# Reviewing a nanobody interface on a tellurite methyltransferase

This site on a tellurite methyltransferase from Planctomycetia mixes exposed charges with nonpolar patches across helix, strand and loop. A binder must cover the nonpolar surface while supplying partners for the charged groups it takes out of water. All structures and binding changes here come from computation, not experiment.

Target sequence: MSDVLGRETFESIYAGTPAWDIGRPQRALVEVADRVTGTVLDAGCGTGENALFFAGRGHPVLGIDFLEGPIMESRRKAEERGLDAEFARMDALTLLGLDRHFDTVIDSGLFHVFSDEDRARYVAGLAHVTSPGGRLFLL

Starting nanobody: QVQLVESGGGLVQAGGSLRLSCAASGSLSSVDQMGWYRQAPGKQRELVAAILSRGWTLYADSVKGRFTLSRDNAKNTVYLQMNSLKPEDTAVYYCNVLIGDNYWGQGTQVTVSS

This is the structural model for those sequences.
């Protein structure tokens, strides 16, 4: 079930998100910014620059990263800059267990680091947290 | 500077219940996340349940509906109510607190016998 659903979701997203194919994150960020609506999940947020960018544009944002160091730095930046962004240390493979939904979901470099097994689980998690009619962007 | 006091582990028969608690004390400027992880023999440490700083909860699929996480913010304490326990819930359970840094408890054994 999840592997088939994950593959179909992946192929749909992949066809509509050429930015990760071309490796130009600055242009992809600008294009994604114009199409981002509502609440935002930044999966693999690192030290938070993308999440904070969207928070500065007025989006409710959750940034997640598996490492606590980047999360604590992201929170420090948010406080220093006066931005209302939420950050959580979270394994993206556990997204299926999060009882929350987002209008826009951004993959910040995680998709390609997973094994085929983990990638299917990750995509199922992304589908779960994406609101009906929501969008997924791969950066 | 941060101390974690875990309690509530032990031996229980399948179908039974246990309640774990973890109290954080010391230099607590802000507690961002509190929760529980577990590690069974031969397996990697895995999330059981966590409460994020804004109150959202996260549960592993294997425990959803059986385990309930709650938090007493005044005491900086998180509780894990574990109902309908199964032998596969046998593991060492670790409290985890993220507060400026990452803190782990020493772990408490939960053993569920058939």
């Amino acid at each position: 079930m999840s592997d088939v659903l994950g593959r179909e979701t992946f192929e749909s997203i992949y066809a509509g998100t050429p930015a990760w194919d071309i490796g130009r994150p600055q242009r992809a960020l600008v294009e994604v910014a114009d199409r981002v609506t509502g609440t935002v999940l930044d999966a693999g947020c690192g030290t938070g620059e993308n999440a904070l960018f969207f928070a500065g544009r007025g989006h409710p944002v959750l940034g997640i990263d598996f490492l606590e160091g980047p999360i604590m730095e992201s929170r420090r930046k948010a406080e220093e800059r006066g931005l209302d962004a939420e950050f959580a240390r979270m394994d993206a493979l556990t997204l299926l267990g999060l009882d929350r939904h987002f209008d826009t979901v951004i993959d910040s470099g995680l998709f390609h680091v997973f094994s085929d097994e983990d990638r299917a689980r990750y995509v199922a998690g992304l589908a779960h947290v994406t609101s009906p009619g929501g969008r997924l962007f791969l950066l | 500077q941060v101390q974690l006091v875990e309690s509530g582990g032990g031996l229980v028969q399948a179908g039974g219940s246990l309640r774990l608690s973890c109290a954080a004390s010391g230099s607590l400027s802000s507690v961002d996340q509190m929760g529980w992880y577990r590690q069974a023999p031969g397996k990697q440490r895995e999330l059981v349940a966590a409460i994020l700083s804004r109150g959202w909860t996260l549960y592993a699929d294997s425990v959803k509906g059986r385990f309930t996480l709650s938090r007493d913010n005044a005491k900086n304490t998180v509780y894990l109510q574990m109902n309908s326990l199964k032998p596969e819930d046998t593991a060492v359970y670790y409290c985890n607190v993220l507060i400026g840094d990452n803190y782990w408890g020493q772990g408490t054994q939960v053993t569920v016998s058939s």

Residues are numbered sequentially along each chain, without an antibody numbering scheme. At the start, binder Q33, Y37, N96 and N102 hydrogen-bond to target R89, while binder L52 and L58 lie against target M90. Each design is compared with the working design, the best so far.

## 1. D32Q, D101V and N102W

With D32Q, D101V and N102W, the binder is predicted to hold the target far less firmly. No reliable pose emerges. In CDR1, D32 forms a salt bridge with target R75, and in CDR3, N102 hydrogen-bonds to target E68 and R89. Losing either could matter, but the mutations are not separated.

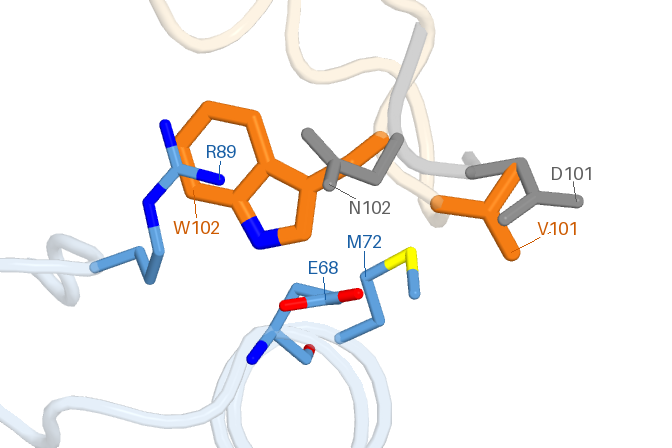
N102W and D101V overlaid on the earlier pose near target E68, M72 and R89, with old side chains gray, new ones orange and target residues blue. Here and below, any dashes link polar atoms that lie close in one sampled model; a bond that most other predictions lack is treated as absent in the text.

## 2. G100K

Following G100K, the modelled complex is far less stable. Binder G100, in CDR3, only grazes target M72, so its contacts do not explain why the variant lacks a dependable pose.

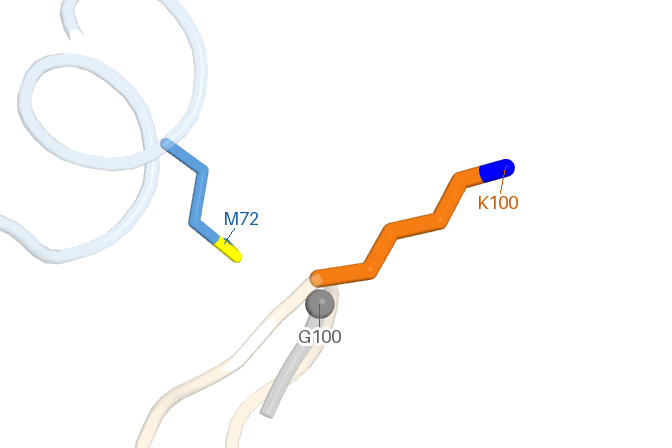
G100K near target M72.

## 3. D32W and R54K

Consider D32W and R54K. Predicted affinity falls sharply, and the binder cannot be placed with confidence. Both original residues form salt bridges, D32 with target R75 and R54, in CDR2, with target D84. Either mutation could be responsible.

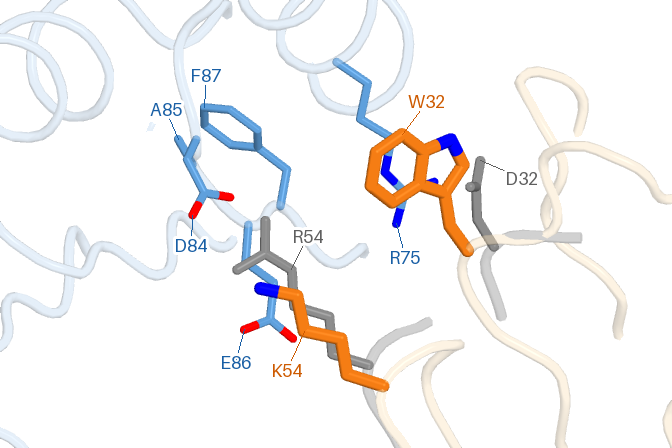
D32W and R54K overlaid on the earlier pose, with target R75, D84 and E86.

## 4. T57A and G100D

With T57A and G100D, the binder is expected to hold the target about as firmly. Before and after, binder position 57 merely skims target G97, L98 and D99, and position 100 skims M72. The starting design stays.

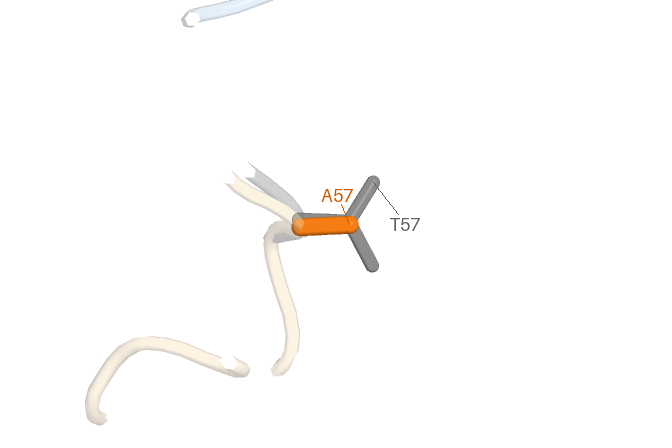
T57A, with no target residue close enough to draw.

## 5. R54H and G100F

Following R54H and G100F, the computed complex is much less stable. It has no convincing pose. Histidine is shorter than arginine and mostly neutral, so it probably replaces the bridge to target D84 poorly, though F100 may also contribute.

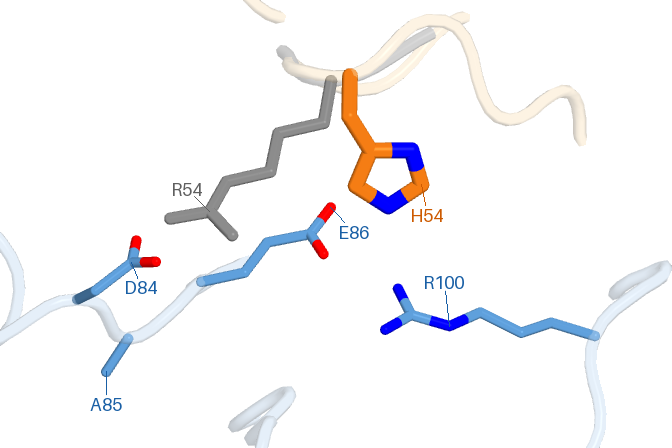
R54H overlaid on the earlier pose, with target D84, E86 and R100.

## 6. R54K

Consider R54K alone. Predicted affinity is greatly lowered, again without a reliable pose. Lysine keeps the charge, which suggests that arginine's reach and flat guanidinium group matter for pairing with target D84 while resting on E86.

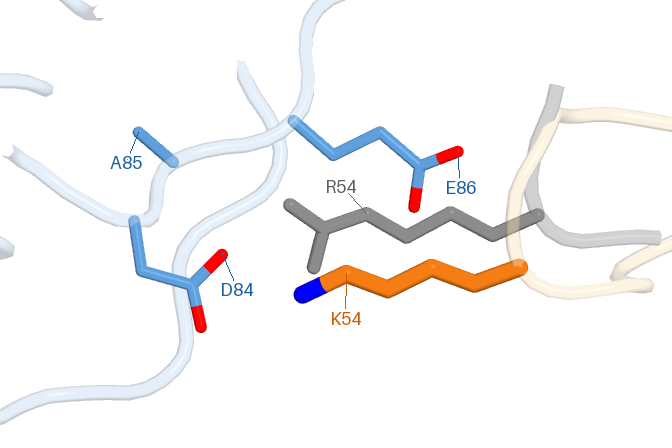
R54K beside target D84, A85 and E86.

## 7. T57S, I99D and G100K

With T57S, I99D and G100K, the binder is predicted to hold the target more firmly. This becomes the working design. The new side chains make only glancing contacts, but binder W56 gains packing on target D99 and binder L98 on target E68, while binder L47 leaves target T94.

G100K fares badly alone, so context matters. The neighbouring aspartate may offset the lysine's charge, though no design isolates this.

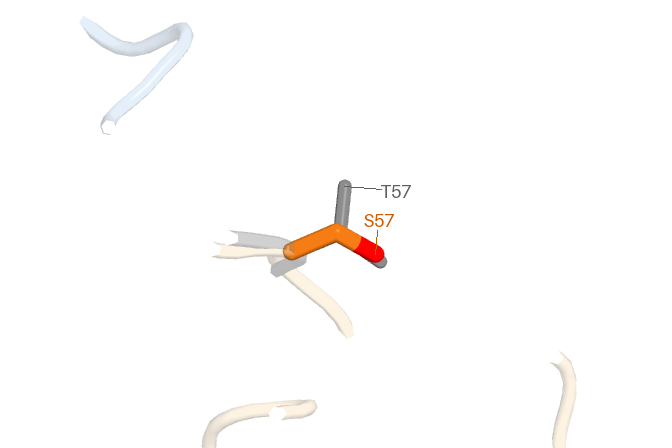
T57S, with no target residue within drawing range.

## 8. L52F and W56G

Following L52F and W56G, the modelled complex is far less stable. In CDR2, F52 keeps contact with target A88 and M90 and adds L98, but glycine gives up tryptophan's packing on target D99 and R100. Despite new backbone hydrogen bonds nearby, binder Y37 and N96 lose their bonds to target R89. Removing the large ring is a plausible cause.

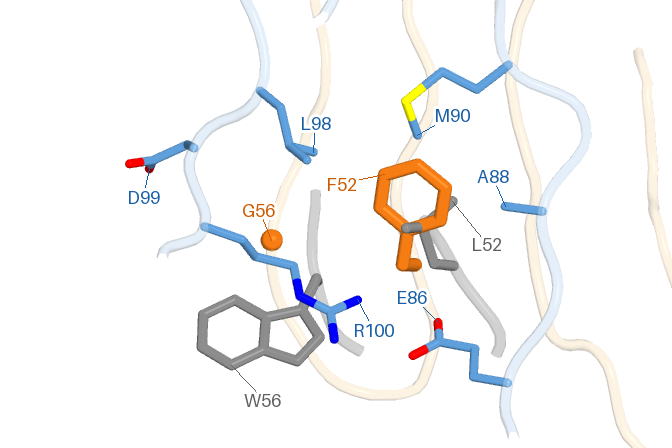
L52F and W56G, with target A88, M90, L98, D99 and R100.

## 9. S53R and D101M

Consider S53R and D101M. Computed affinity drops steeply. Binder R53 gains hydrogen bonds to target A85 and E86, where serine hardly reaches, and M101 remains marginal at target M72. However, binder W56 loses target D99 and binder L58 loses T94. The new bonds apparently do not compensate.

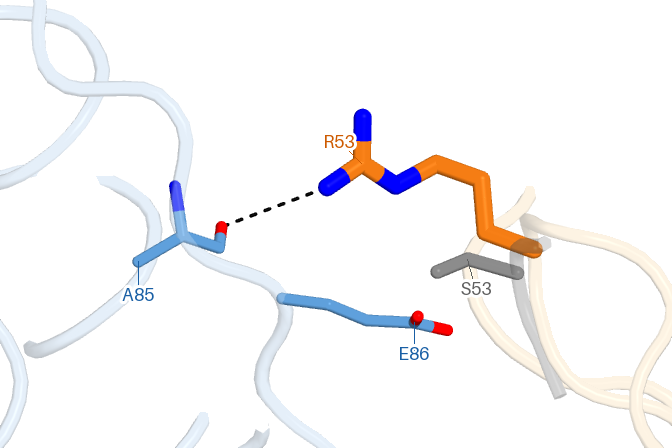
S53R beside target A85 and E86.

## 10. L52V and W56R

With L52V and W56R, the binder is predicted to hold the target much less firmly. It also adopts a different pose, with V52 on target A127 and R56 forming a salt bridge with target E8. A smaller side chain and a charged one probably suit the original, partly nonpolar patch poorly.

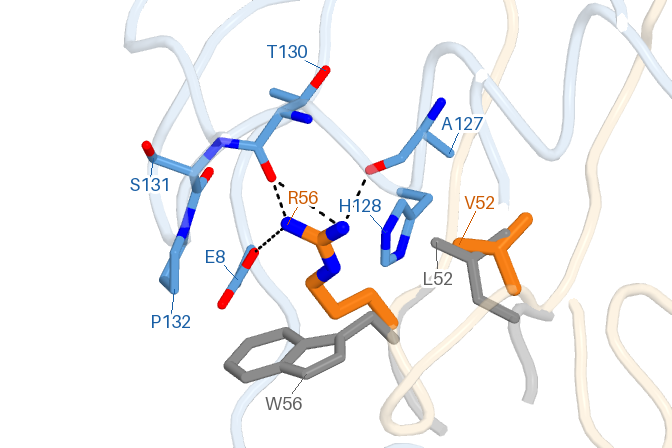
W56R and L52V, with the old binder overlaid on the new pose near target E8, A127, T130 and S131.

## 11. L58Y, N96G and N102T

Following L58Y, N96G and N102T, the predicted complex is far less stable. No trustworthy pose remains. The mutations replace both CDR3 asparagines that bond to target R89 and enlarge a leucine lying against target M90, T94, G97 and L98. Their separate costs are unknown here.

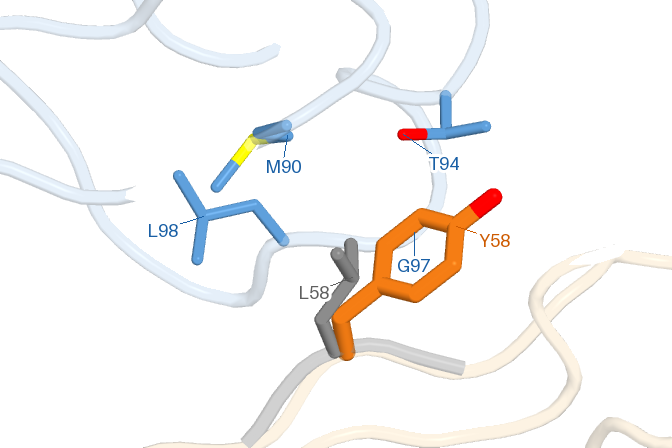
L58Y overlaid on the earlier pose, with target M90, T94, G97 and L98.

## 12. N96W and D101L

Consider N96W and D101L. Expected affinity is greatly lowered, and the pose is uncertain. Binder D101 has little target contact, whereas N96 hydrogen-bonds to target R89. Tryptophan lacks the amide oxygen to accept that bond and may crowd the arginine.

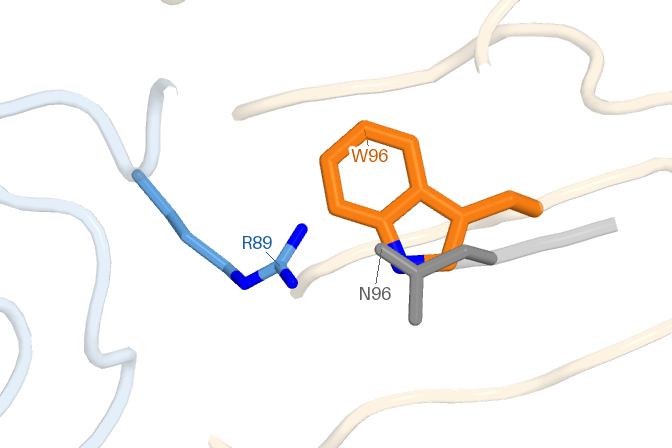
N96W beside target R89.

## 13. S53H, R54K and L98Q

With S53H, R54K and L98Q, the modelled binder holds the target far less firmly. H53 hydrogen-bonds to target E86, and K54 keeps the D84 salt bridge. Binder Q98 bonds to target R75 but gives up leucine's packing on E68 and M72, while binder Q33 and Y37 lose their bonds to R89. Since R54K is costly alone, the other mutations cannot be judged.

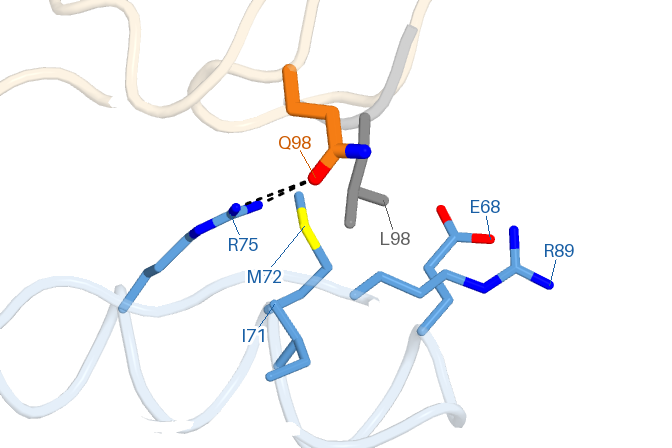
L98Q among target E68, I71, M72, R75 and R89.

## 14. N96G

Following N96G, the computed complex is less stable. Glycine loses the hydrogen bond to target R89, and binder Y37 loses its own. Binder D101 forms a salt bridge with R89, but also approaches the like-charged target E68. The asparagine seems to help organize the network around R89.

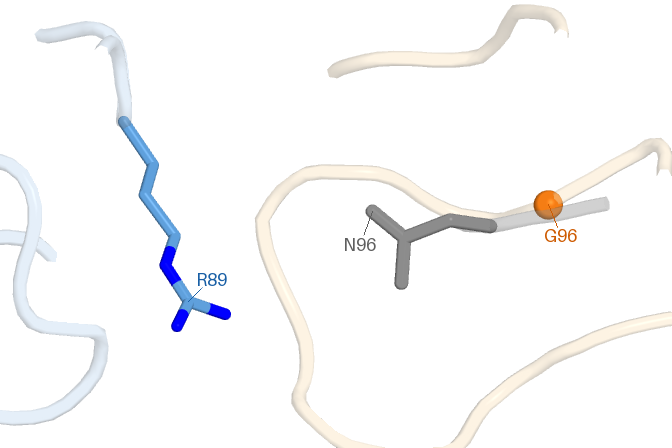
N96G near target R89.

## 15. N102G

Consider N102G. Predicted affinity is lowered. The asparagine's bonds to target E68 and R89 disappear, along with the bond from binder Y37 to R89, and a new backbone bond from binder D101 to E68 does not make up for them. An amide probably suits this spot because it both donates and accepts hydrogen bonds.

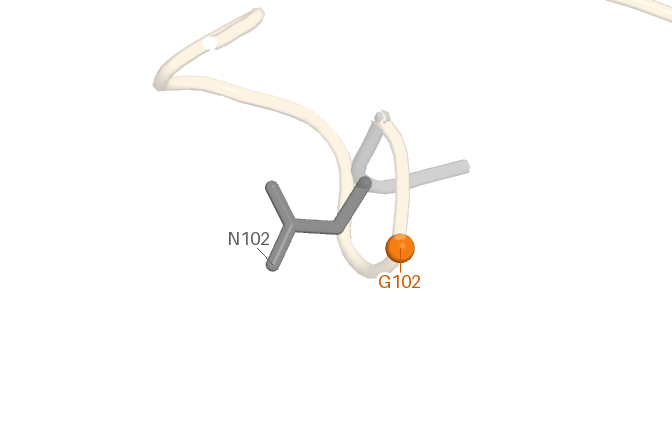
N102G, with the old binder overlaid on the new pose and no target residue close enough to draw.

## 16. L52F

With L52F alone, the binder is predicted to hold the target more firmly. The mutation is carried forward. F52 stays on target A88 but leaves M90, and binder Y59 loses its backbone bond to target G97. Meanwhile binder W56 trades target D99 for L62 and A88 and hydrogen-bonds to E86.

Phenylalanine probably helps by reseating the tryptophan. That also points to W56G as the liability in design 8.

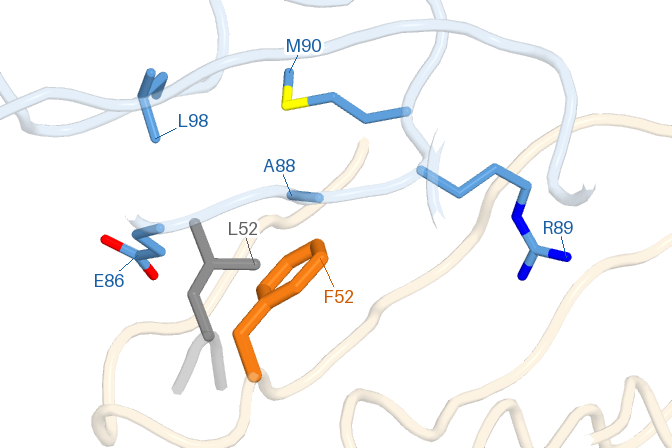
L52F with target E86, A88, R89, M90 and L98.

## 17. D32H and M34R

Following D32H and M34R, the modelled complex is more stable. Both CDR1 mutations join the working design. H32 gives up the salt bridge to target R75, and position 34 has no steady target contact before or after. Instead, the backbones of binder V31 and L98 hydrogen-bond to R75, and that leucine reaches target I71. The gain appears indirect and cannot be assigned to either mutation.

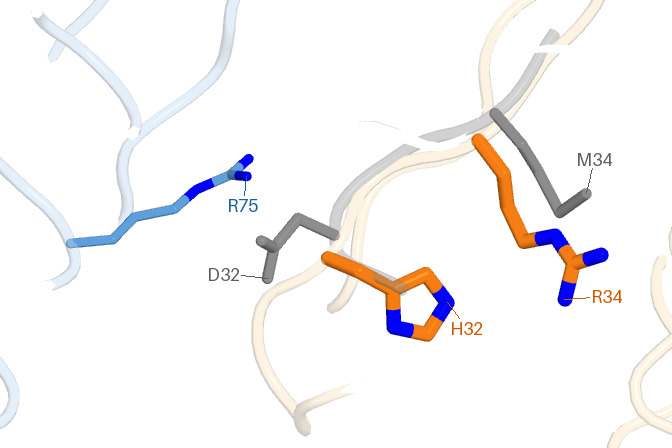
D32H and M34R, with target R75.

## 18. N96R and N102T

Consider N96R and N102T. Predicted affinity falls sharply, leaving no credible pose. Arginine would put a positive charge beside target R89, and threonine may be too short to span target E68 and R89. The working design stands.

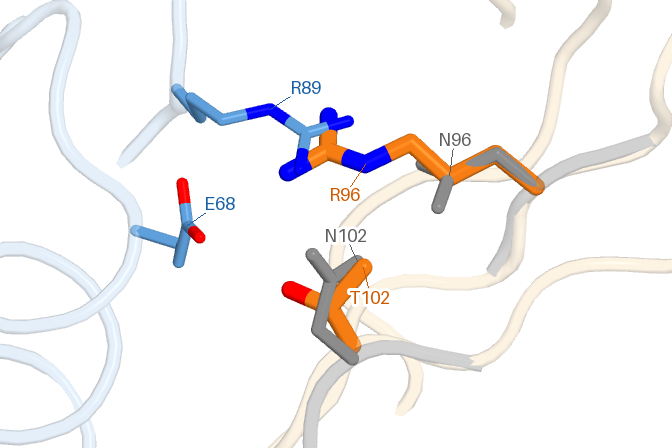
N96R and N102T overlaid on the earlier pose, with target E68 and R89.

## What this target favors

The best design is design 17, carrying D32H, M34R, L52F, T57S, I99D and G100K. It has a confidently modelled interface and is predicted to bind far better than the start.

Its sequence: QVQLVESGGGLVQAGGSLRLSCAASGSLSSVHQRGWYRQAPGKQRELVAAIFSRGWSLYADSVKGRFTLSRDNAKNTVYLQMNSLKPEDTAVYYCNVLDKDNYWGQGTQVTVSS

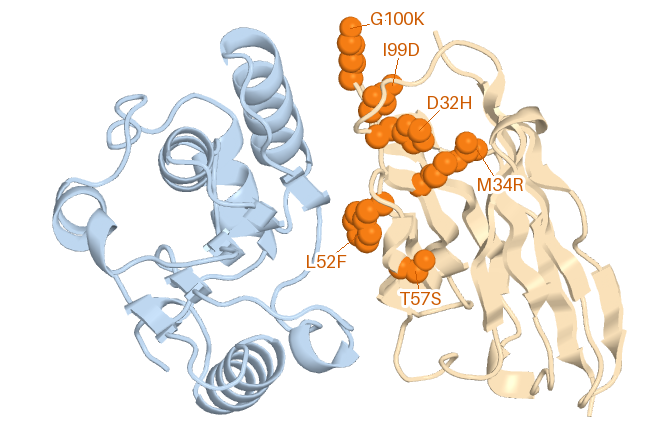
The whole final complex, with the target pale blue, the binder pale orange and side chains that differ from the start as orange spheres.

The predictions favor neutral hydrogen-bonding partners around target R89. Binder N96 and N102 have the most direct support, with N102 also serving target E68, and Q33 and Y37 complete the network.

In CDR2, they favor arginine at 54 against target D84 and E86, phenylalanine at 52 over A88, and tryptophan at 56 spanning L62, E86, A88, M90, L98 and R100. Leucines cover the remaining nonpolar surface, binder 58 at target M90 and binder 98 at I71 and M72, although neither is tested alone. Target R75 appears not to need an acidic partner when binder Q33 and backbone groups bond to it.

The predictions argue against replacing either asparagine, substituting lysine for binder R54, or stripping the ring from W56. New polar contacts do not rescue designs that disturb the R89 network, and peripheral mutations are best judged together with their neighbours.